# Designing an antibody against a DUF1108 family protein

The target is a bacterial DUF1108 family protein, or possibly one domain of it. Its site combines a helical face with a strand edge and nearby acidic loops. The binder is an antibody Fv, numbered sequentially along each chain. All structures and binding effects come from computational models, not measurements.

Target sequence: MYYKTDDVCQKIINVDGFDFRLRVKKRAYSVEIVVLDHEGNSIDGILVSDENDLYTALDILKQSIYEWIGY

Starting design: VH: EVQLQESGPGLVKPSETLSLTCTVSGFSPSRPSDSWVRQPPGKGLEWLGVMSSFGFPLYNSVFKSRLTISKDNSKNQVSLKLSSVTAADTAVYYCARTIGPGRLLGYWGQGTLVTVSS VL: DIVLTQSPDSLAVSLGERATINCRASESLYLGGHDYLHWFQQKPGQPPKLLIYRASNRASGIPDRFSGSGSRTDFTLTISSLQAEDVAVYYCHQSKFFPSTFGGGTKVEIK

Structure prediction before any mutation:
């Protein structure tokens, strides 16, 4: 579920039965995406400056989660 | 262990298309992303682009108009095409497996030299 | 595009002495508690080899003499006691921004 407070949105994502938090911070010319574990620890992040790259970035971040949990 | 091997013609004529294939072997339980990086002789490293696990490419904007990266999951291959080549495209071309977190270039092929010459 | 400026361009160090390589980024590489700056070693005729990831973490199999430090825009690779097999070109690399970019390299030689 998404909501916006100031310029930050968050969504819970499930990867292989584990819940992670996707924190999205919109800026004037870019989007910061950070993946957090259930304890709030940052796992990975990336900055995307072209909306056409968003799907690639999200796919790569999901891939990083799989590798992080030892998949 | 993951192993990557680049293959393709070593000589390409100017204005033609450079075409390379990276064959990846070894165990990988995740759906990996693979990048292409090149290095002109005697010069530094230049990132070209990445192919994500679900087939979404992302290109360095300098090359975007001439560059296509594609994948064939049935053959464990990622391919590179660079059109309208000039002598400036002479380089060693590497494929590398992008691993996370951090999009680390953790596994590299040995590289293949492509010379653009008339 | 993010520019990574390495210094020096080349470095000659006596065996057993310390080698220090710097990398400066045109924008902060910090995001979400991590710095997305990595170090590679490349020997002649070989592909680059990952040494240090996210500023300070040694990759698997990398000797203790290699260490990374720094944050945000200023990063350092240190080889505490140079060995003959450490003669190579060293590159910094950032992955926070697309396109990812490399520094220009630092050639390390035996004095």
């Amino acid at each position: 579920m998404y909501y916006k407070t100031d310029d930050v949105c968050q969504k819970i994502i499930n990867v292989d039965g584990f819940d992670f938090r996707l924190r999205v911070k919109k800026r004037a010319y870019s989007v910061e995406i950070v993946v957090l574990d259930h304890e709030g620890n940052s796992i990975d992040g990336i900055l995307v400056s072209d909306e056409n790259d968003l799907y690639t970035a999200l796919d790569i971040l999901k891939q990083s989660i799989y590798e992080w949990i030892g998949y | 262990e993951v192993q990557l091997q680049e293959s393709g013609p070593g000589l390409v004529k100017p204005s033609e298309t450079l075409s390379l294939t990276c064959t990846v072997s070894g165990f990988s339980p995740s759906r990996p992303s693979d990048s292409w990086v090149r290095q002109p002789p005697g010069k530094g490293l230049e990132w070209l682009g990445v192919m994500s696990s679900f087939g979404f490419p992302l290109y360095n904007s300098v090359f975007k108009s001439r560059l296509t990266i594609s994948k064939d999951n049935s053959k464990n291959q990622v391919s590179l095409k660079l059109s309208s080549v000039t002598a400036a495209d002479t380089a060693v071309y590497y494929c590398a497996r992008t691993i996370g977190p951090g999009r680390l270039l953790g596994y590299w092929g040995q590289g293949t030299l492509v010379t653009v010459s008339s | 595009d993010i520019v990574l400026t390495q210094s020096p361009d080349s470095l000659a160090v006596s065996l057993g002495e310390r080698a220090t390589i710097n990398c400066r980024a045109s924008e902060s590489l910090y995001l979400g508690g991590h710095d997305y700056l990595h170090w590679f070693q490349q020997k002649p005729g070989q592909p680059p080899k990952l040494l240090i990831y996210r500023a300070s973490n040694r990759a698997s199999g990398i000797p203790d003499r290699f260490s990374g430090s720094g944050s945000r825009t200023d990063f350092t690779l240190t080889i505490s006691s140079l060995q003959a097999e450490d003669v190579a070109v060293y590159y910094c690399h950032q992955s926070k921004f697309f396109p990812s970019t490399f520094g220009g390299g630092t050639k390390v030689e035996i004095k």

Each trial is compared with the working design, the best so far. Binder residues are labelled heavy-chain or light-chain; the residues they contact are the target's.

## Heavy-chain phenylalanine 56 to tyrosine, light-chain phenylalanine 97 to leucine

Problem: What follows from adding a hydroxyl in CDR-H2 and removing a ring in CDR-L3?

Solution: The predicted effect is positive, and both substitutions enter the working design. Heavy-chain Tyr56 still rests against Tyr55 and Thr56, and light-chain Leu97 against Leu47. Light-chain Phe98 now reaches Ile60, suggesting a better hydrophobic fit, though neither substitution can be credited alone.

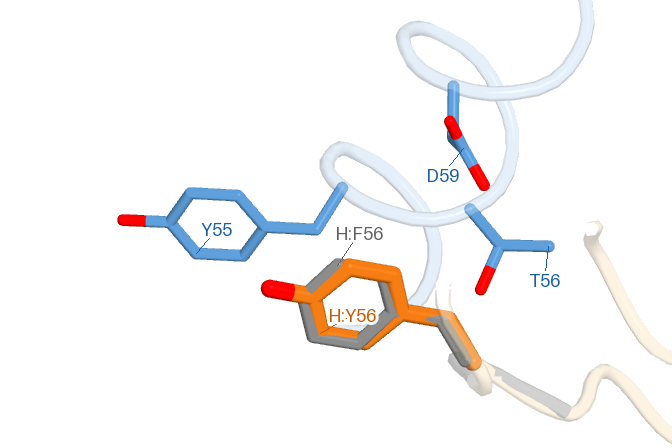
Heavy-chain phenylalanine 56 to tyrosine near target Tyr55, Thr56 and Asp59, with the old side chain gray, the new orange and target residues blue. Here and below, any dashes link polar atoms that lie close in one sampled model; a bond that most other predictions lack is treated as absent in the text.

## Heavy-chain glycine 102 to histidine, light-chain lysine 96 to valine

Problem: How does the design respond to a ring in CDR-H3 and one less charge in CDR-L3?

Solution: It ranks about level, so neither is kept. Heavy-chain His102 adds a hydrogen bond to the Ile43 backbone, while light-chain Val96 removes a positive charge near Arg27 and retains the backbone bond to Leu47. Contacts lost at Asp59, Ile60 and Gln63 may offset these gains.

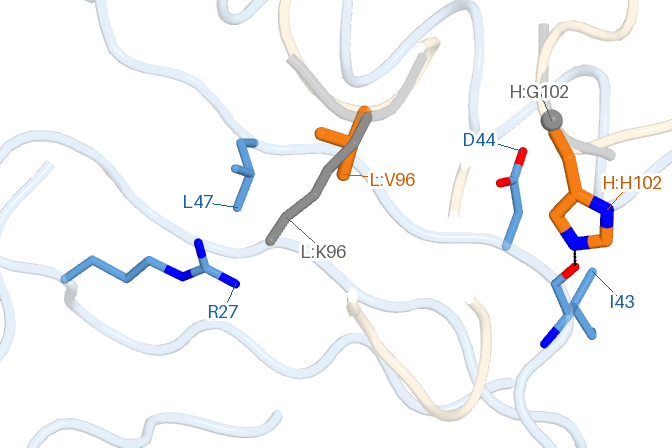
Light-chain lysine 96 to valine and heavy-chain glycine 102 to histidine, with target Arg27, Ile43, Asp44 and Leu47.

## Heavy-chain serine 53 to isoleucine, light-chain leucine 31 to isoleucine

Problem: What do isoleucines in CDR-H2 and CDR-L1 do?

Solution: The ranking hardly moves, and the working design stands. Heavy-chain Ile53 trades a side-chain hydrogen bond to Asp59 for packing against Gln63 and Tyr66. Light-chain Ile31 covers Glu32, Val34, Gly45 and Ile46 as leucine does, so either shape seems to suit this patch.

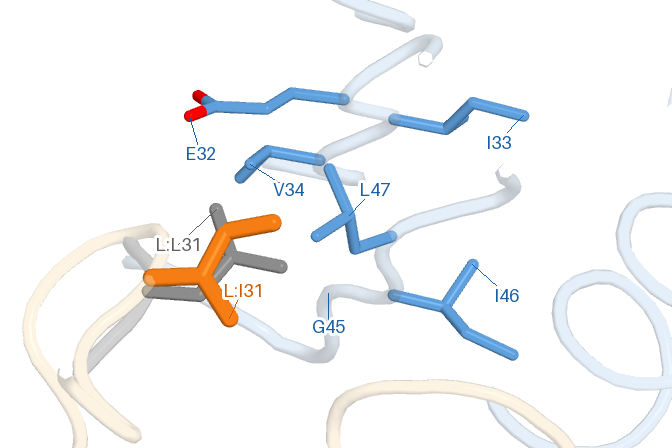
Light-chain leucine 31 to isoleucine, with target Glu32, Val34, Gly45 and Ile46.

## Heavy-chain phenylalanine 54 to tyrosine and glycine 100 to tyrosine

Problem: How do tyrosines fare in CDR-H2 and CDR-H3?

Solution: The predicted effect is neutral, and neither stays. Heavy-chain Tyr54 adds packing against Asp59 and Lys62. Heavy-chain Tyr100 lies against Ile60, Gln63 and Ser64 but loses glycine's backbone bond to Glu67, plausibly an even exchange.

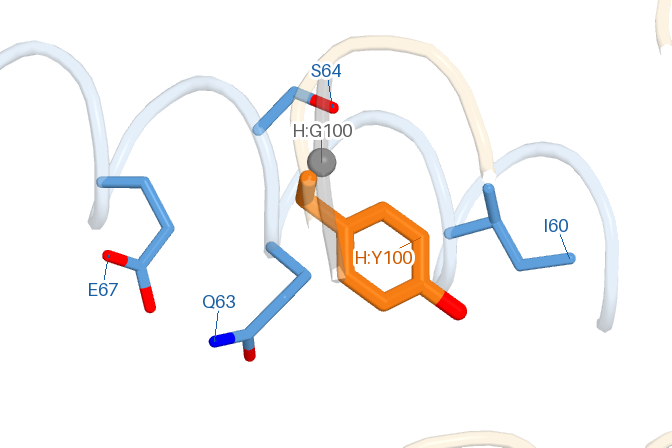
Heavy-chain glycine 100 to tyrosine, with target Ile60, Gln63, Ser64 and Glu67.

## Heavy-chain arginine 31 to histidine and proline 57 to threonine

Problem: What happens when CDR-H1 loses an arginine and CDR-H2 a proline?

Solution: The pair scores above the working design and is carried forward. Heavy-chain Arg31 forms a salt bridge with Asp59 and touches Tyr66. Its replacement hydrogen-bonds to Asp59's side chain and backbone, and its compact ring also meets Lys62, Gln63 and Tyr66. This broader fit may outweigh the salt bridge, although heavy-chain Thr57, which preserves the backbone bond to target Thr56, could also contribute.

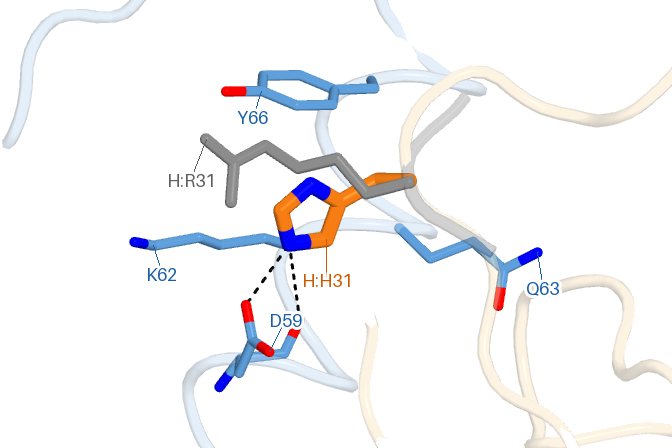
Heavy-chain arginine 31 to histidine, with target Asp59, Lys62, Gln63 and Tyr66.

## Heavy-chain tyrosine 56 to phenylalanine and threonine 98 to serine

Problem: Does removing a hydroxyl in CDR-H2 and a methyl in CDR-H3 matter?

Solution: The design scores about the same, and both are set aside. Heavy-chain Phe56 still covers Tyr55, Thr56 and Asp59, and heavy-chain Ser98 keeps the hydrogen bonds to Gln63. Both removed groups appear dispensable.

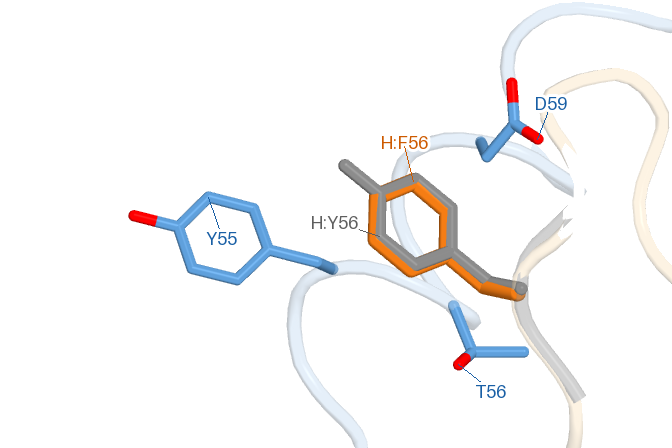
Heavy-chain tyrosine 56 to phenylalanine, with target Tyr55, Thr56 and Asp59.

## Heavy-chain glycine 100 to histidine, light-chain histidine 34 to isoleucine

Problem: What comes of adding a histidine to CDR-H3 and taking one from CDR-L1?

Solution: The variant ranks lower and is dropped. Heavy-chain His100 gains helix packing and a hydrogen bond to Gln63 but gives up Glu67. Nonpolar light-chain Ile34 cannot make histidine's bond to the Ser42 backbone, and heavy-chain His31 loses its bonds to Asp59. Together, these polar losses may explain the decline.

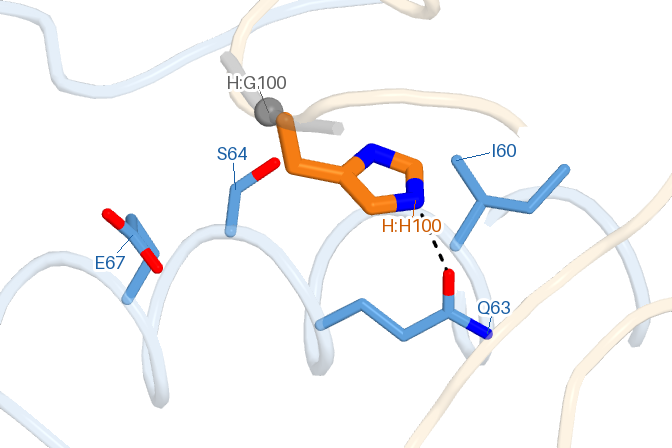
Heavy-chain glycine 100 to histidine, with target Ile60, Gln63, Ser64 and Glu67.

## Heavy-chain serine 30 to glutamine and tyrosine 56 to threonine

Problem: How does a longer CDR-H1 side chain combine with a shorter one in CDR-H2?

Solution: There is no clear predicted effect, so the working design stays. Heavy-chain Gln30 reaches Tyr71, while heavy-chain Thr56 exchanges packing against Tyr55 for a hydrogen bond to Asp59. That bond may compensate for heavy-chain His31 again releasing Asp59.

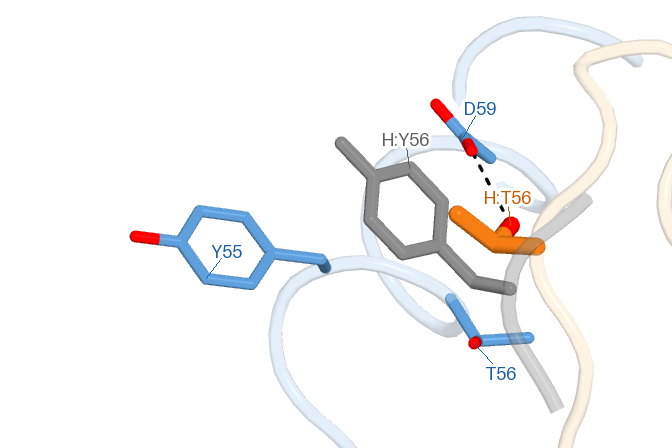
Heavy-chain tyrosine 56 to threonine, with target Tyr55, Thr56 and Asp59.

## Heavy-chain serine 33 to aspartate and glycine 102 to alanine

Problem: What do an acid in CDR-H1 and a methyl in CDR-H3 bring?

Solution: The predicted effect is negative, and both are discarded. Heavy-chain Asp33 puts a negative charge beside Asp59, and heavy-chain His31 loses its bonds there. Repulsion is the likelier cause, since heavy-chain Ala102 retains the backbone bond to Asp44.

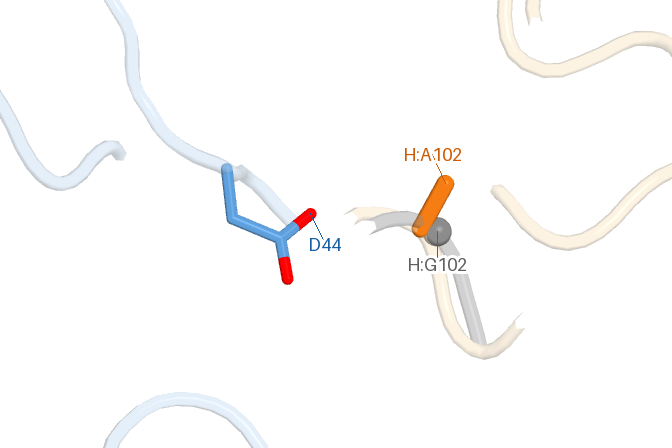
Heavy-chain glycine 102 to alanine, with target Asp44.

## Heavy-chain glycine 102 to leucine and arginine 103 to lysine

Problem: How do these neighbouring CDR-H3 substitutions rank?

Solution: They score below the working design and are not kept. Heavy-chain Lys103 preserves the Asp44 salt bridge and Gly45 backbone bond but no longer touches Ile46, so arginine's broad tip may offer more than charge. Heavy-chain Leu102 adds no contact, and heavy-chain His31 loses its Asp59 bonds, leaving the cause uncertain.

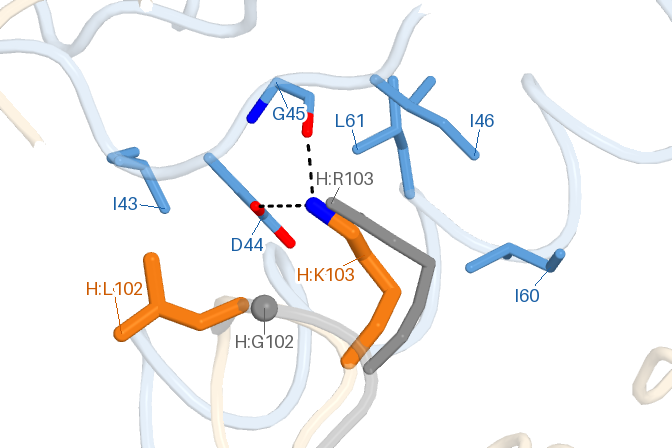
Heavy-chain arginine 103 to lysine and glycine 102 to leucine, with target Asp44, Gly45, Ile46 and Ile60.

## Heavy-chain isoleucine 99 to valine and glycine 102 to leucine

Problem: What if that CDR-H3 leucine comes with a nearby valine instead?

Solution: The design ranks far lower and is abandoned. Heavy-chain Val99, like isoleucine, only grazes Gln63 and Glu67, and heavy-chain Leu102 keeps the Asp44 backbone bond. Heavy-chain His31 releases Asp59, but that also happens in a neutral trial. The contacts do not explain so large a fall.

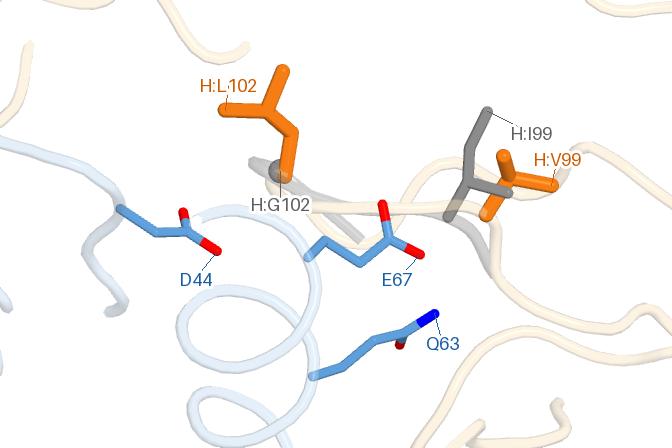
Heavy-chain glycine 102 to leucine and isoleucine 99 to valine, with target Asp44, Gln63 and Glu67.

## Heavy-chain isoleucine 99 to threonine, light-chain leucine 31 to serine

Problem: What happens with small polar side chains in CDR-H3 and CDR-L1?

Solution: The predicted effect is strongly negative, and neither is retained. Light-chain Ser31 hydrogen-bonds to Glu32 but leaves Val34, Gly45 and Ile46, probably a costly loss of hydrophobic cover. Heavy-chain Thr99 scarcely meets the target, yet both trials replacing this isoleucine fall sharply, hinting that it supports the loop's shape.

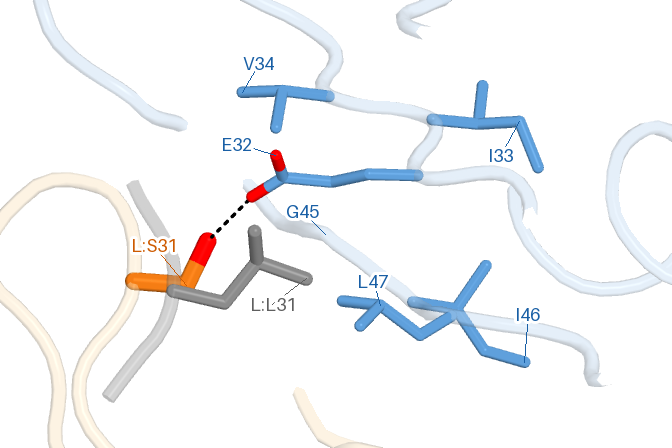
Light-chain leucine 31 to serine, with target Glu32, Val34, Gly45 and Ile46.

## Heavy-chain serine 52 to tyrosine and glycine 100 to tyrosine

Problem: How does the CDR-H3 tyrosine fare with a different CDR-H2 partner?

Solution: This pair ranks lower, leaving the working design in place. Heavy-chain Tyr52 touches Ile60 but loses serine's hydrogen bond to Asp59, which heavy-chain His31 also releases. Heavy-chain Tyr100 again gives up Glu67 for packing. Since it appears in an earlier neutral pair, suspicion leans toward the lost serine.

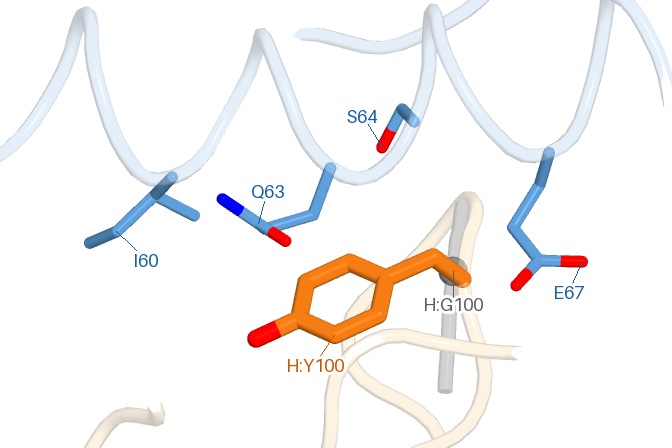
Heavy-chain glycine 100 to tyrosine, with target Ile60, Gln63, Ser64 and Glu67.

## Light-chain glycine 32 to alanine and histidine 34 to lysine

Problem: What do a methyl and a positive charge do in CDR-L1?

Solution: The result scores above the working design and replaces it. Light-chain Ala32 trades a backbone bond to Ser42 for packing against Val34 and Asp44. Light-chain Lys34 bonds to the Ile43 backbone instead of Ser42's, and its charge may suit this acidic region. Light-chain Phe98 also gains a backbone bond to Leu47. The individual contributions remain unresolved.

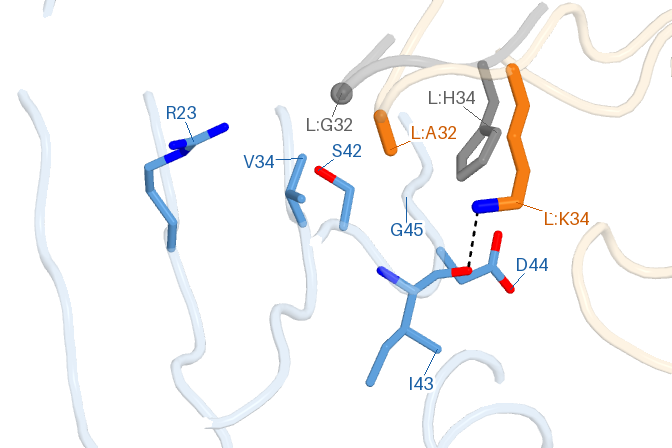
Light-chain glycine 32 to alanine and histidine 34 to lysine, with target Val34, Ser42, Ile43 and Asp44.

## Heavy-chain phenylalanine 54 to glycine and threonine 57 to alanine

Problem: What does trimming CDR-H2 do?

Solution: The ranking is essentially unchanged, and neither is adopted. Heavy-chain Gly54 loses packing but keeps its backbone bond to Asp59, suggesting the ring is optional. Heavy-chain Ala57 loses the bond to target Thr56, and heavy-chain His31 its bonds to Asp59. A new salt bridge from heavy-chain Lys64 to Asp50 may compensate.

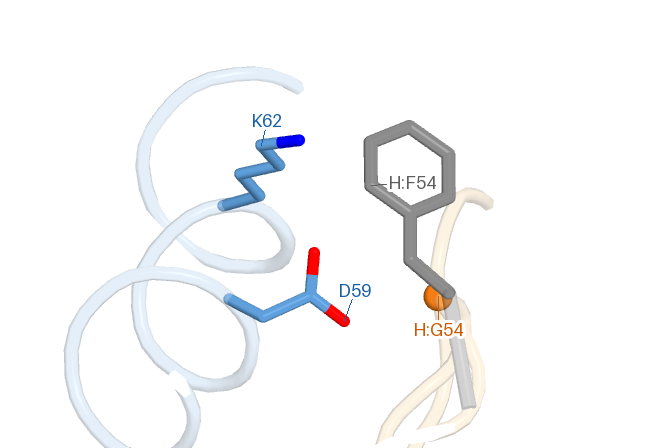
Heavy-chain phenylalanine 54 to glycine, with target Asp59 and Lys62.

## What the target wants

The best design carries heavy-chain His31, Tyr56 and Thr57 with light-chain Ala32, Lys34 and Leu97. It ranks far higher than the start, with a confidently predicted interface.

Final design: VH: EVQLQESGPGLVKPSETLSLTCTVSGFSPSHPSDSWVRQPPGKGLEWLGVMSSFGYTLYNSVFKSRLTISKDNSKNQVSLKLSSVTAADTAVYYCARTIGPGRLLGYWGQGTLVTVSS VL: DIVLTQSPDSLAVSLGERATINCRASESLYLAGKDYLHWFQQKPGQPPKLLIYRASNRASGIPDRFSGSGSRTDFTLTISSLQAEDVAVYYCHQSKLFPSTFGGGTKVEIK

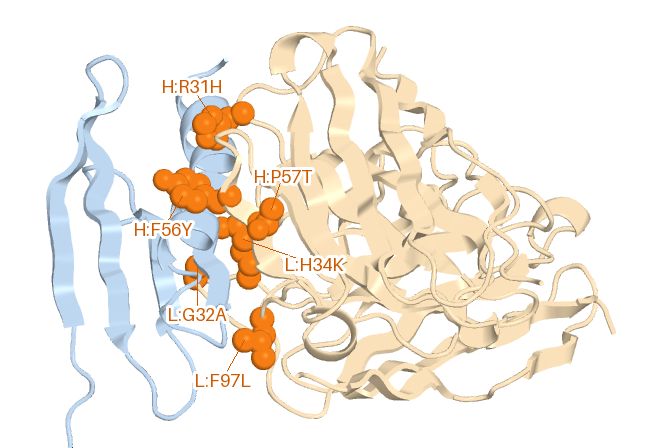
The final complex, with the target pale blue, the binder pale orange and side chains that differ from the start as orange spheres.

Along the helix, the predictions favor compact hydrogen-bonding side chains: heavy-chain His31 and Ser52 at Asp59, and threonine or serine at heavy-chain 98 for Gln63. Heavy-chain positions 54 and 56 appear more permissive.

At the strand edge, they favor heavy-chain Arg103 pairing with Asp44 and covering Ile46, leucine or isoleucine at light-chain 31, and a small Ala32 alongside the hydrogen-bond donor Lys34 in the light chain. Light-chain CDR-L3 adds backbone bonds and hydrophobic packing around Leu47.

The predictions disfavor an acid beside Asp59, bulk at heavy-chain 52, a polar replacement for light-chain Leu31 and shrinking heavy-chain Ile99, and show no gain from replacing heavy-chain Gly100 or Gly102. Because substitutions come in pairs, each of these preferences is an inference.